Client: A tryptophan on a strand of human neurotrophin-3 lies against two phenylalanines of my antibody Fv. What does the site around it want from a binder?

The target is: YAEHKSHRGEYSVCDSESLWVTDKSSAIDIRGHQVTVLGEIKTGNSPVKQYFYETRCKEARPVKNGCRGIDDKHWNSQCKTSQTYVRALTSENNKLVGWRWIRIDTSCVCALSRKIGRT

The starting design is: VH: QITLKESGPTLVKPTQTLTLTCTVSGFSVESQLVNWIRQPPGKALEWLGVILLGDQKHYNAAFMSRLTITKDNSKNQVVLTMNNMDPVDTATYYCARTDIESSSEYIDYWGQGTLVTVSS VL: DIQMTQSPSSLSASVGDRVTITCKASQDIIPFLAWYQQKPGKAPKLLIYDTSSRHTGVPDRFSGSGYGTDFTFTISSLQPEDIATYFCQQLFSETLTFGQGTKLEIK

Predicted complex (target, then binder):
Amino acid sequence: YAEHKSHRGEYSVCDSESLWVTDKSSAIDIRGHQVTVLGEIKTGNSPVKQYFYETRCKEARPVKNGCRGIDDKHWNSQCKTSQTYVRALTSENNKLVGWRWIRIDTSCVCALSRKIGRT
Amino acid sequence: QITLKESGPTLVKPTQTLTLTCTVSGFSVESQLVNWIRQPPGKALEWLGVILLGDQKHYNAAFMSRLTITKDNSKNQVVLTMNNMDPVDTATYYCARTDIESSSEYIDYWGQGTLVTVSS
Amino acid sequence: DIQMTQSPSSLSASVGDRVTITCKASQDIIPFLAWYQQKPGKAPKLLIYDTSSRHTGVPDRFSGSGYGTDFTFTISSLQPEDIATYFCQQLFSETLTFGQGTKLEIK
């Protein structure tokens, strides 16, 4: 898998991708509840669609044992998608339409844990 | 009984940093949202920002370069820090709650407010 | 940012009068508008949310209507205790914005 090298010779610890999600139909809100994400916001003139710009870890790991550049003798490492809250027009139980803070994918970060006992 | 109370200095000199503390009771800062809003004398309310669950923050773009909102879960407090204060920043500062259980995320409880004057 | 413009900026009316205040948004905010009452020296109090829903304990003489960009707040029969400044607020965008307020006085 080809790596994208910066002009300063720097490499990413994790590989990520960003995309516009145009068909989100459900999400987990800030309360931890699953809510329905409305595809359109009805306005006075024309519908406005709800799209979300999301960044997540690529499925392919950057290296065999986790994150790039981590000492795998002393650390377990894993690239993990992290989330943020954004406001979205949602419904709950097909009844109550409202703005809610929902979780969307926002970055790919390296999570480390120390290897205790080594296996 | 839900309460919010702002505390901190009432007089700040230009260029100094303002720090205000919002102490809440009747709910946890870990489970509800806290906003900061200010009202300059005789002018409209200005929303400054909100601190969400998991320490995520959303700031008004007009203030984000000099504004920090943090929280202390153990003290049940939210702290506003605003750098480089100017006389135009003279206002009553409020902290206020948004109930995440509401279907609409309106501001339902306000503190009494604290007037901060910025002058030489 | 979405600008909220209220009219009138001030208003005098008699007890028992019907009072109407309008709020105009610079863009479509659907029904996501709230109205607040602020008495002198006090914090704002939520009256109306989602354009027309009364908050708990708010008398039914207070009502709201509208959709899109044009919103109306009404007191059906003005009472002496209704002396206050009234603000609209949009909750459509991530940056919350308020109207400049309407100061209501009793003749």
């Amino acid at each position: 898998y080809a790596e994208h090298k910066s002009h300063r010779g720097e490499y990413s610890v994790c590989d990520s991708e960003s995309l516009w999600v145009t068909d989100k139909s459900s999400a987990i809100d800030i309360r931890g509840h699953q809510v329905t994400v409305l595809g359109e916001i009805k306005t006075g003139n024309s519908p406005v669609k709800q799209y979300f710009y999301e960044t997540r870890c690529k499925e392919a790991r950057p290296v065999k044992n986790g994150c790039r550049g981590i000492d795998d003798k002393h650390w377990n490492s894993q690239c993990k998608t992290s989330q943020t809250y954004v406001r979205a027009l949602t419904s709950e139980n097909n009844k109550l339409v409202g703005w809610r803070w929902i979780r969307i994918d926002t970055s790919c970060v390296c999570a480390l844990s120390r290897k205790i006992g080594r296996t | 009984q839900i309460t919010l109370k702002e505390s901190g200095p009432t007089l700040v000199k230009p260029t100094q940093t303002l720090t205000l503390t919002c102490t809440v009771s009747g709910f946890s800062v870990e489970s509800q949202l806290v906003n900061w809003i200010r009202q300059p004398p005789g002018k409209a309310l200005e929303w400054l920002g909100v601190i969400l669950l998991g320490d995520q923050k959303h700031y008004n773009a007009a203030f984000m370069s000099r504004l920090t909102i943090t929280k202390d879960n153990s003290k049940n407090q939210v702290v506003l820090t605003m750098n480089n204060m100017d006389p135009v920043d003279t206002a009553t500062y409020y902290c206020a709650r948004t109930d995440i259980e509401s279907s609409s995320e309106y501001i339902d409880y306000w503190g009494q407010g604290t007037l901060v004057t910025v002058s030489s | 940012d979405i600008q909220m413009t209220q009219s009138p900026s001030s208003l005098s009316a008699s007890v028992g009068d019907r009072v109407t205040i309008t709020c105009k948004a610079s863009q479509d905010i659907i029904p996501f508008l709230a109205w607040y009452q602020q008495k002198p020296g006090k914090a704002p109090k939520l009256l109306i949310y989602d354009t027309s829903s009364r908050h708990t304990g708010v008398p039914d003489r207070f009502s709201g209507s509208g959709y899109g960009t044009d919103f109306t707040f009404t007191i059906s029969s003005l009472q002496p205790e209704d002396i206050a400044t009234y603000f609209c607020q949009q909750l459509f965008s991530e940056t919350l914005t308020f109207g400049q307020g309407t100061k209501l006085e009793i003749k």

Consultant: That is the target's Trp99, met by VL Phe32 and Phe92, numbering sequentially along each chain. VH covers the target's Ile30, Arg31, Tyr85 and Trp101. Every structure and binding effect we discuss is computed, not measured.

Client: Take VH glutamate 101 to tyrosine, in CDR-H3. The glutamate rests against the target's Arg31.

Consultant: That variant is a poorer predicted binder. Tyrosine still meets Arg31, but a neutral ring probably suits that positive side chain less well than a carboxylate does.

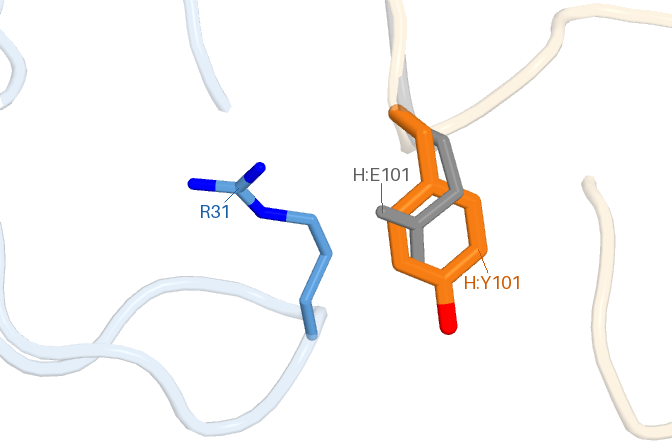
VH glutamate 101 to tyrosine beside target Arg31, with the old side chain gray, the new one orange and the target blue. Throughout, dashed lines are the polar contacts of just the one model drawn; only those that persist from model to model count as bonds in the text.

Client: What about VH histidine 58 to arginine, in CDR-H2? The histidine touches target Trp101 and hydrogen-bonds to the backbone of target Tyr85.

Consultant: Predicted affinity increases, making this the incumbent, the design that further edits build on. Arginine keeps those contacts and adds a hydrogen bond to target Thr84, plausibly through its longer reach and extra donors.

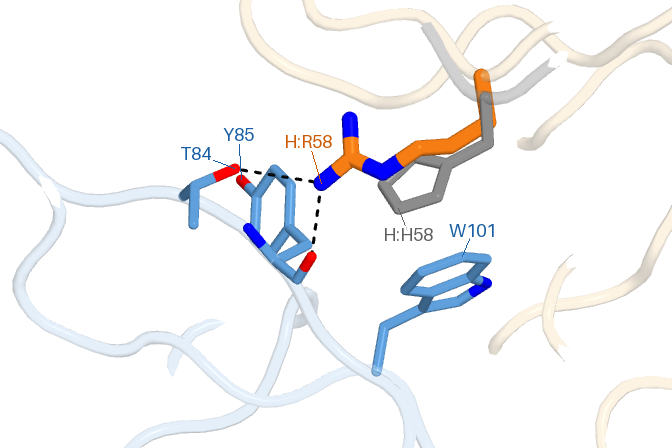
VH histidine 58 to arginine, with target Thr84, Tyr85 and Trp101.

Client: Suppose we reverse that, VH arginine 58 to histidine, and add VL proline 31 to tyrosine. The proline, in CDR-L1, has no lasting target contact.

Consultant: Predicted affinity is about level, so the incumbent stays. His58 retains only target Trp101, and Tyr31 grazes target Val97. The tyrosine may offset losing arginine, but no variant tests it alone.

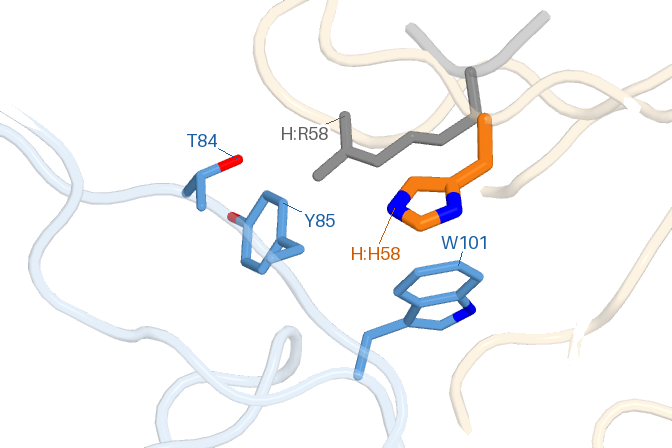
VH arginine 58 to histidine, with target Thr84, Tyr85 and Trp101.

Client: And VL phenylalanine 32 to tyrosine? This CDR-L1 ring lies against target Leu89 and Trp99.

Consultant: The edit is predicted to be harmful. Tyrosine keeps the same partners, so the local contacts don't explain it. Perhaps a hydroxyl is costly to bury in such nonpolar surroundings.

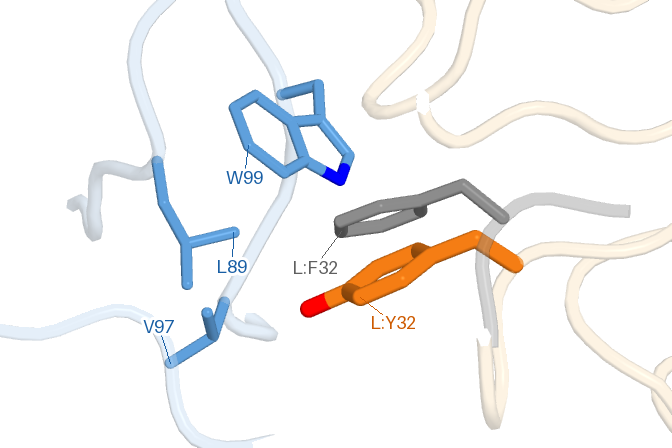
VL phenylalanine 32 to tyrosine, with target Leu89, Val97 and Trp99.

Client: How does VH glycine 54 to asparagine fare? The glycine sits in CDR-H2 without consistently touching the target.

Consultant: Predicted affinity decreases slightly. Asparagine only brushes target Tyr85, while VH Gln56 loses its hold on target Thr84. The loop may depend on glycine's backbone freedom.

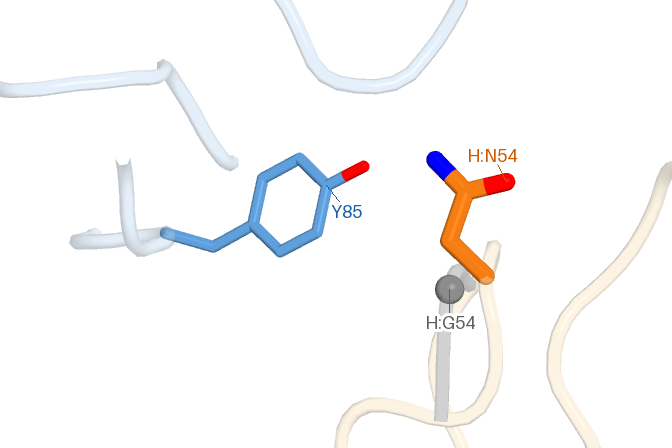
VH glycine 54 to asparagine, with target Tyr85.

Client: Consider VH serine 104 to asparagine, in CDR-H3. The serine just skims target Gly98 and Trp99.

Consultant: It is predicted to be harmless but no real gain, and serine stays. Asn104 settles against Gly98 and hydrogen-bonds to the Trp99 backbone. Losses elsewhere, including VH Ile100's contact with target Ile30, may cancel that benefit.

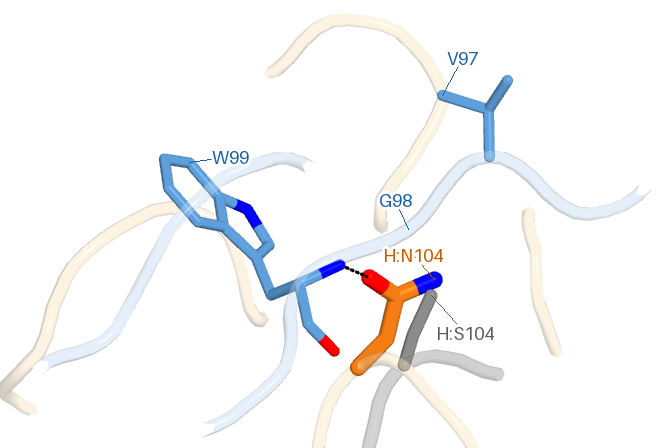
VH serine 104 to asparagine, with target Val97, Gly98 and Trp99.

Client: Now VH glutamine 56 to glutamate together with VL isoleucine 30 to glutamine. Gln56, in CDR-H2, lies on target Thr84 and Tyr85, hydrogen-bonding to Thr84 and the Gln83 backbone. VL Ile30, in CDR-L1, touches target Ile41.

Consultant: This variant is a better predicted binder, and both edits carry forward. Glu56 holds on to Thr84 and Tyr85, with its backbone partner now Tyr85. Gln30 scarcely reaches target Lys42 and Thr43, while VL Phe92 gains contacts with target Thr43 and Arg87. The interface may seat better overall, but neither edit can take the credit alone.

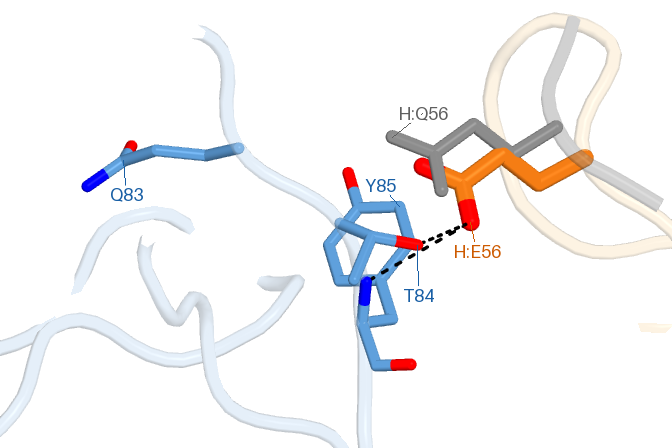
VH glutamine 56 to glutamate, with target Gln83, Thr84 and Tyr85.

Client: What of VL aspartate 28 to tyrosine, in CDR-L1? The aspartate meets a target loop, touching Thr43 and hydrogen-bonding to the Gly44 backbone.

Consultant: Predicted affinity hardly moves, so aspartate remains. Tyrosine spreads across target Lys42, Thr43 and Gly44 without the hydrogen bond, apparently an even trade.

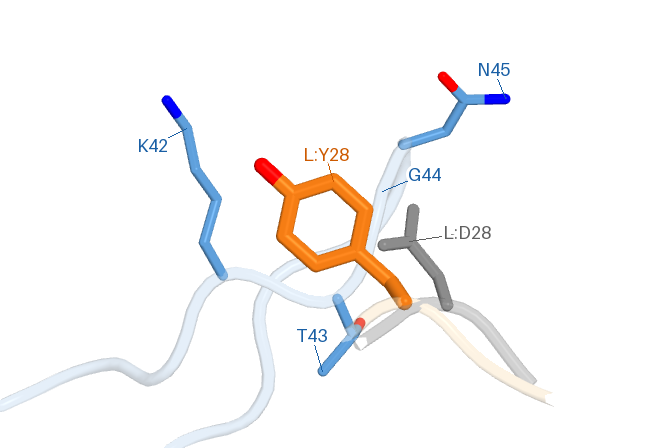
VL aspartate 28 to tyrosine, with target Lys42, Thr43, Gly44 and Asn45.

Client: And VH serine 104 to asparagine on the present incumbent? The serine again only skims target Gly98 and Trp99.

Consultant: Here it is predicted to be helpful, and it joins the incumbent. Asn104 lies against Gly98 and bonds to the Trp99 backbone through its own backbone and its amide, which suits an exposed strand edge. VL Gln30 also gains a hydrogen bond to the backbone of target Lys42. Since asparagine's own contacts match the earlier attempt, its value seems to depend on the surrounding design.

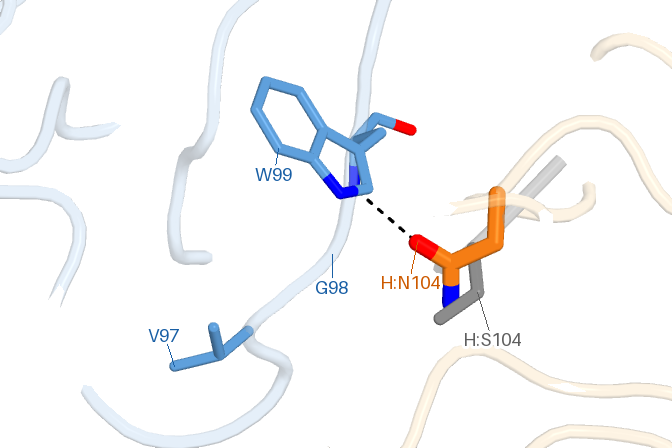
VH serine 104 to asparagine, with target Val97, Gly98 and Trp99.

Client: With asparagine making those contacts, what does VH asparagine 104 to methionine do?

Consultant: Predicted affinity decreases. Methionine finds no stable contact with the target. Its long nonpolar side chain cannot replace the amide's hydrogen bonding, which likely lets this position drift off the strand.

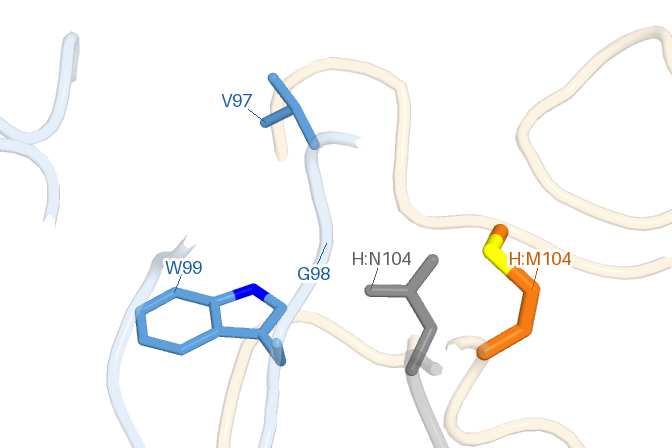
VH asparagine 104 to methionine, with target Val97, Gly98 and Trp99.

Client: Try VH isoleucine 100 to threonine with VH asparagine 104 to serine. Ile100, also in CDR-H3, leans on target Ile30 and Arg31, while Asn104 holds target Gly98 and Trp99.

Consultant: Together they give a poorer predicted binder. Threonine keeps Arg31 but loses Ile30, and serine only grazes Trp99. Reduced nonpolar contact and the missing amide could each contribute.

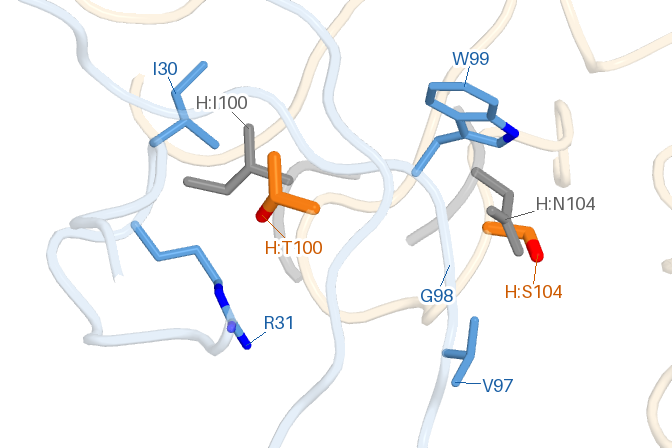
VH isoleucine 100 to threonine and asparagine 104 to serine, with target Ile30, Arg31, Gly98 and Trp99.

Client: How about VH glutamate 101 to tryptophan? In the incumbent, the glutamate forms a salt bridge with target Arg31.

Consultant: That is predicted to be harmful. Tryptophan covers target Arg31 and His33, but the salt bridge goes, as do VH Asn104's bonds to target Trp99. Together with the tyrosine variant, this suggests that charge matters more here than surface area.

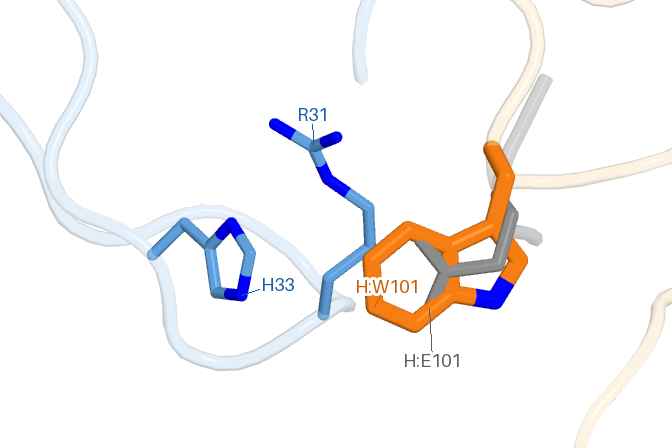
VH glutamate 101 to tryptophan, with target Arg31 and His33.

Client: What if VH asparagine 104 to serine comes with VL leucine 91 to histidine? Asn104 holds target Gly98 and Trp99, and Leu91, in CDR-L3, bonds through its backbone to target Arg87.

Consultant: Predicted affinity is essentially unchanged, and the incumbent stands. His91 keeps the backbone bond, which needs no particular side chain. VH Ser104 and Ser103 now hydrogen-bond to the Trp99 backbone, possibly standing in for asparagine, though the edits' effects can't be separated.

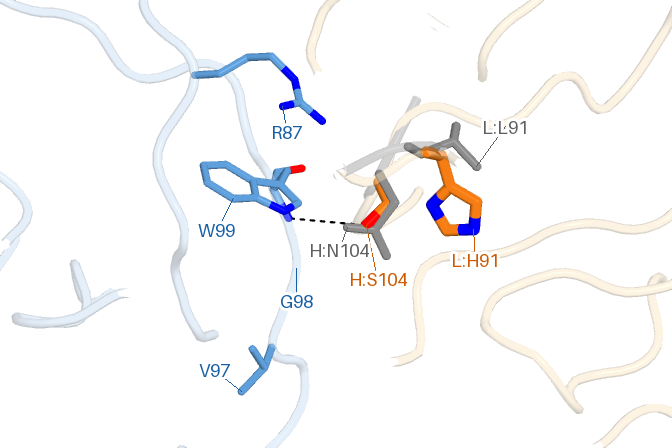
VH asparagine 104 to serine and VL leucine 91 to histidine, with target Arg87, Gly98 and Trp99.

Client: And VL phenylalanine 92 to leucine? This CDR-L3 residue touches target Ile41, Thr43 and Trp99, and its backbone bonds to target Arg87.

Consultant: The result is a poorer predicted binder. Leucine keeps Trp99 and Arg87 but loses Ile41 and Thr43, so it is probably too small to span the patch.

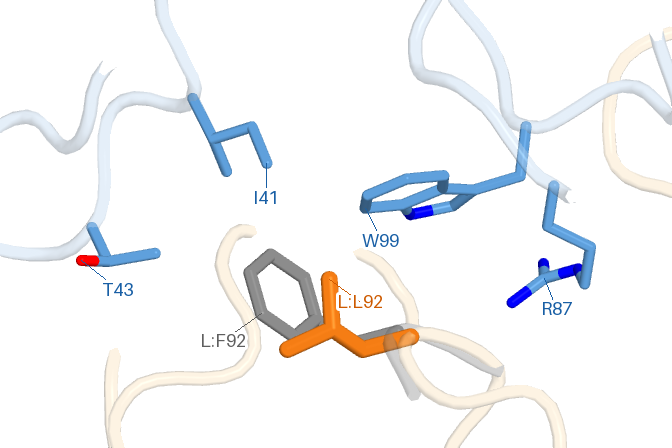
VL phenylalanine 92 to leucine, with target Ile41, Thr43, Arg87 and Trp99.

Client: Which design comes out best overall?

Consultant: The incumbent carrying VH Glu56, Arg58 and Asn104 with VL Gln30. It is a far better predicted binder than the start, though confidence in its modelled interface is only moderate.

Its sequence is: VH: QITLKESGPTLVKPTQTLTLTCTVSGFSVESQLVNWIRQPPGKALEWLGVILLGDEKRYNAAFMSRLTITKDNSKNQVVLTMNNMDPVDTATYYCARTDIESSNEYIDYWGQGTLVTVSS VL: DIQMTQSPSSLSASVGDRVTITCKASQDIQPFLAWYQQKPGKAPKLLIYDTSSRHTGVPDRFSGSGYGTDFTFTISSLQPEDIATYFCQQLFSETLTFGQGTKLEIK

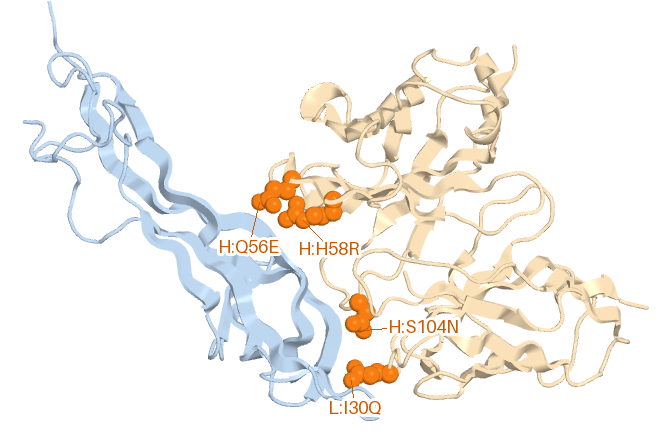
The whole final complex, with the target pale blue, the binder pale orange and side chains that differ from the start as orange spheres.

Client: So what does this target want?

Consultant: Around target Trp99, the predictions favor phenylalanine at VL 32 and 92, over tyrosine and leucine respectively. At the target's Ile30 and Arg31 loop, they favor an acidic VH 101 and perhaps a nonpolar VH 100, although that position is only edited in a pair.

Along the target's strands, they favor hydrogen-bonding side chains: arginine at VH 58 for Thr84 and Tyr85, and, depending on context, asparagine at VH 104 for the Trp99 backbone. VH Glu56 and VL Gln30 are supported only together. The predictions argue against aromatic rings at VH 101, methionine at VH 104 and, mildly, asparagine in place of VH Gly54.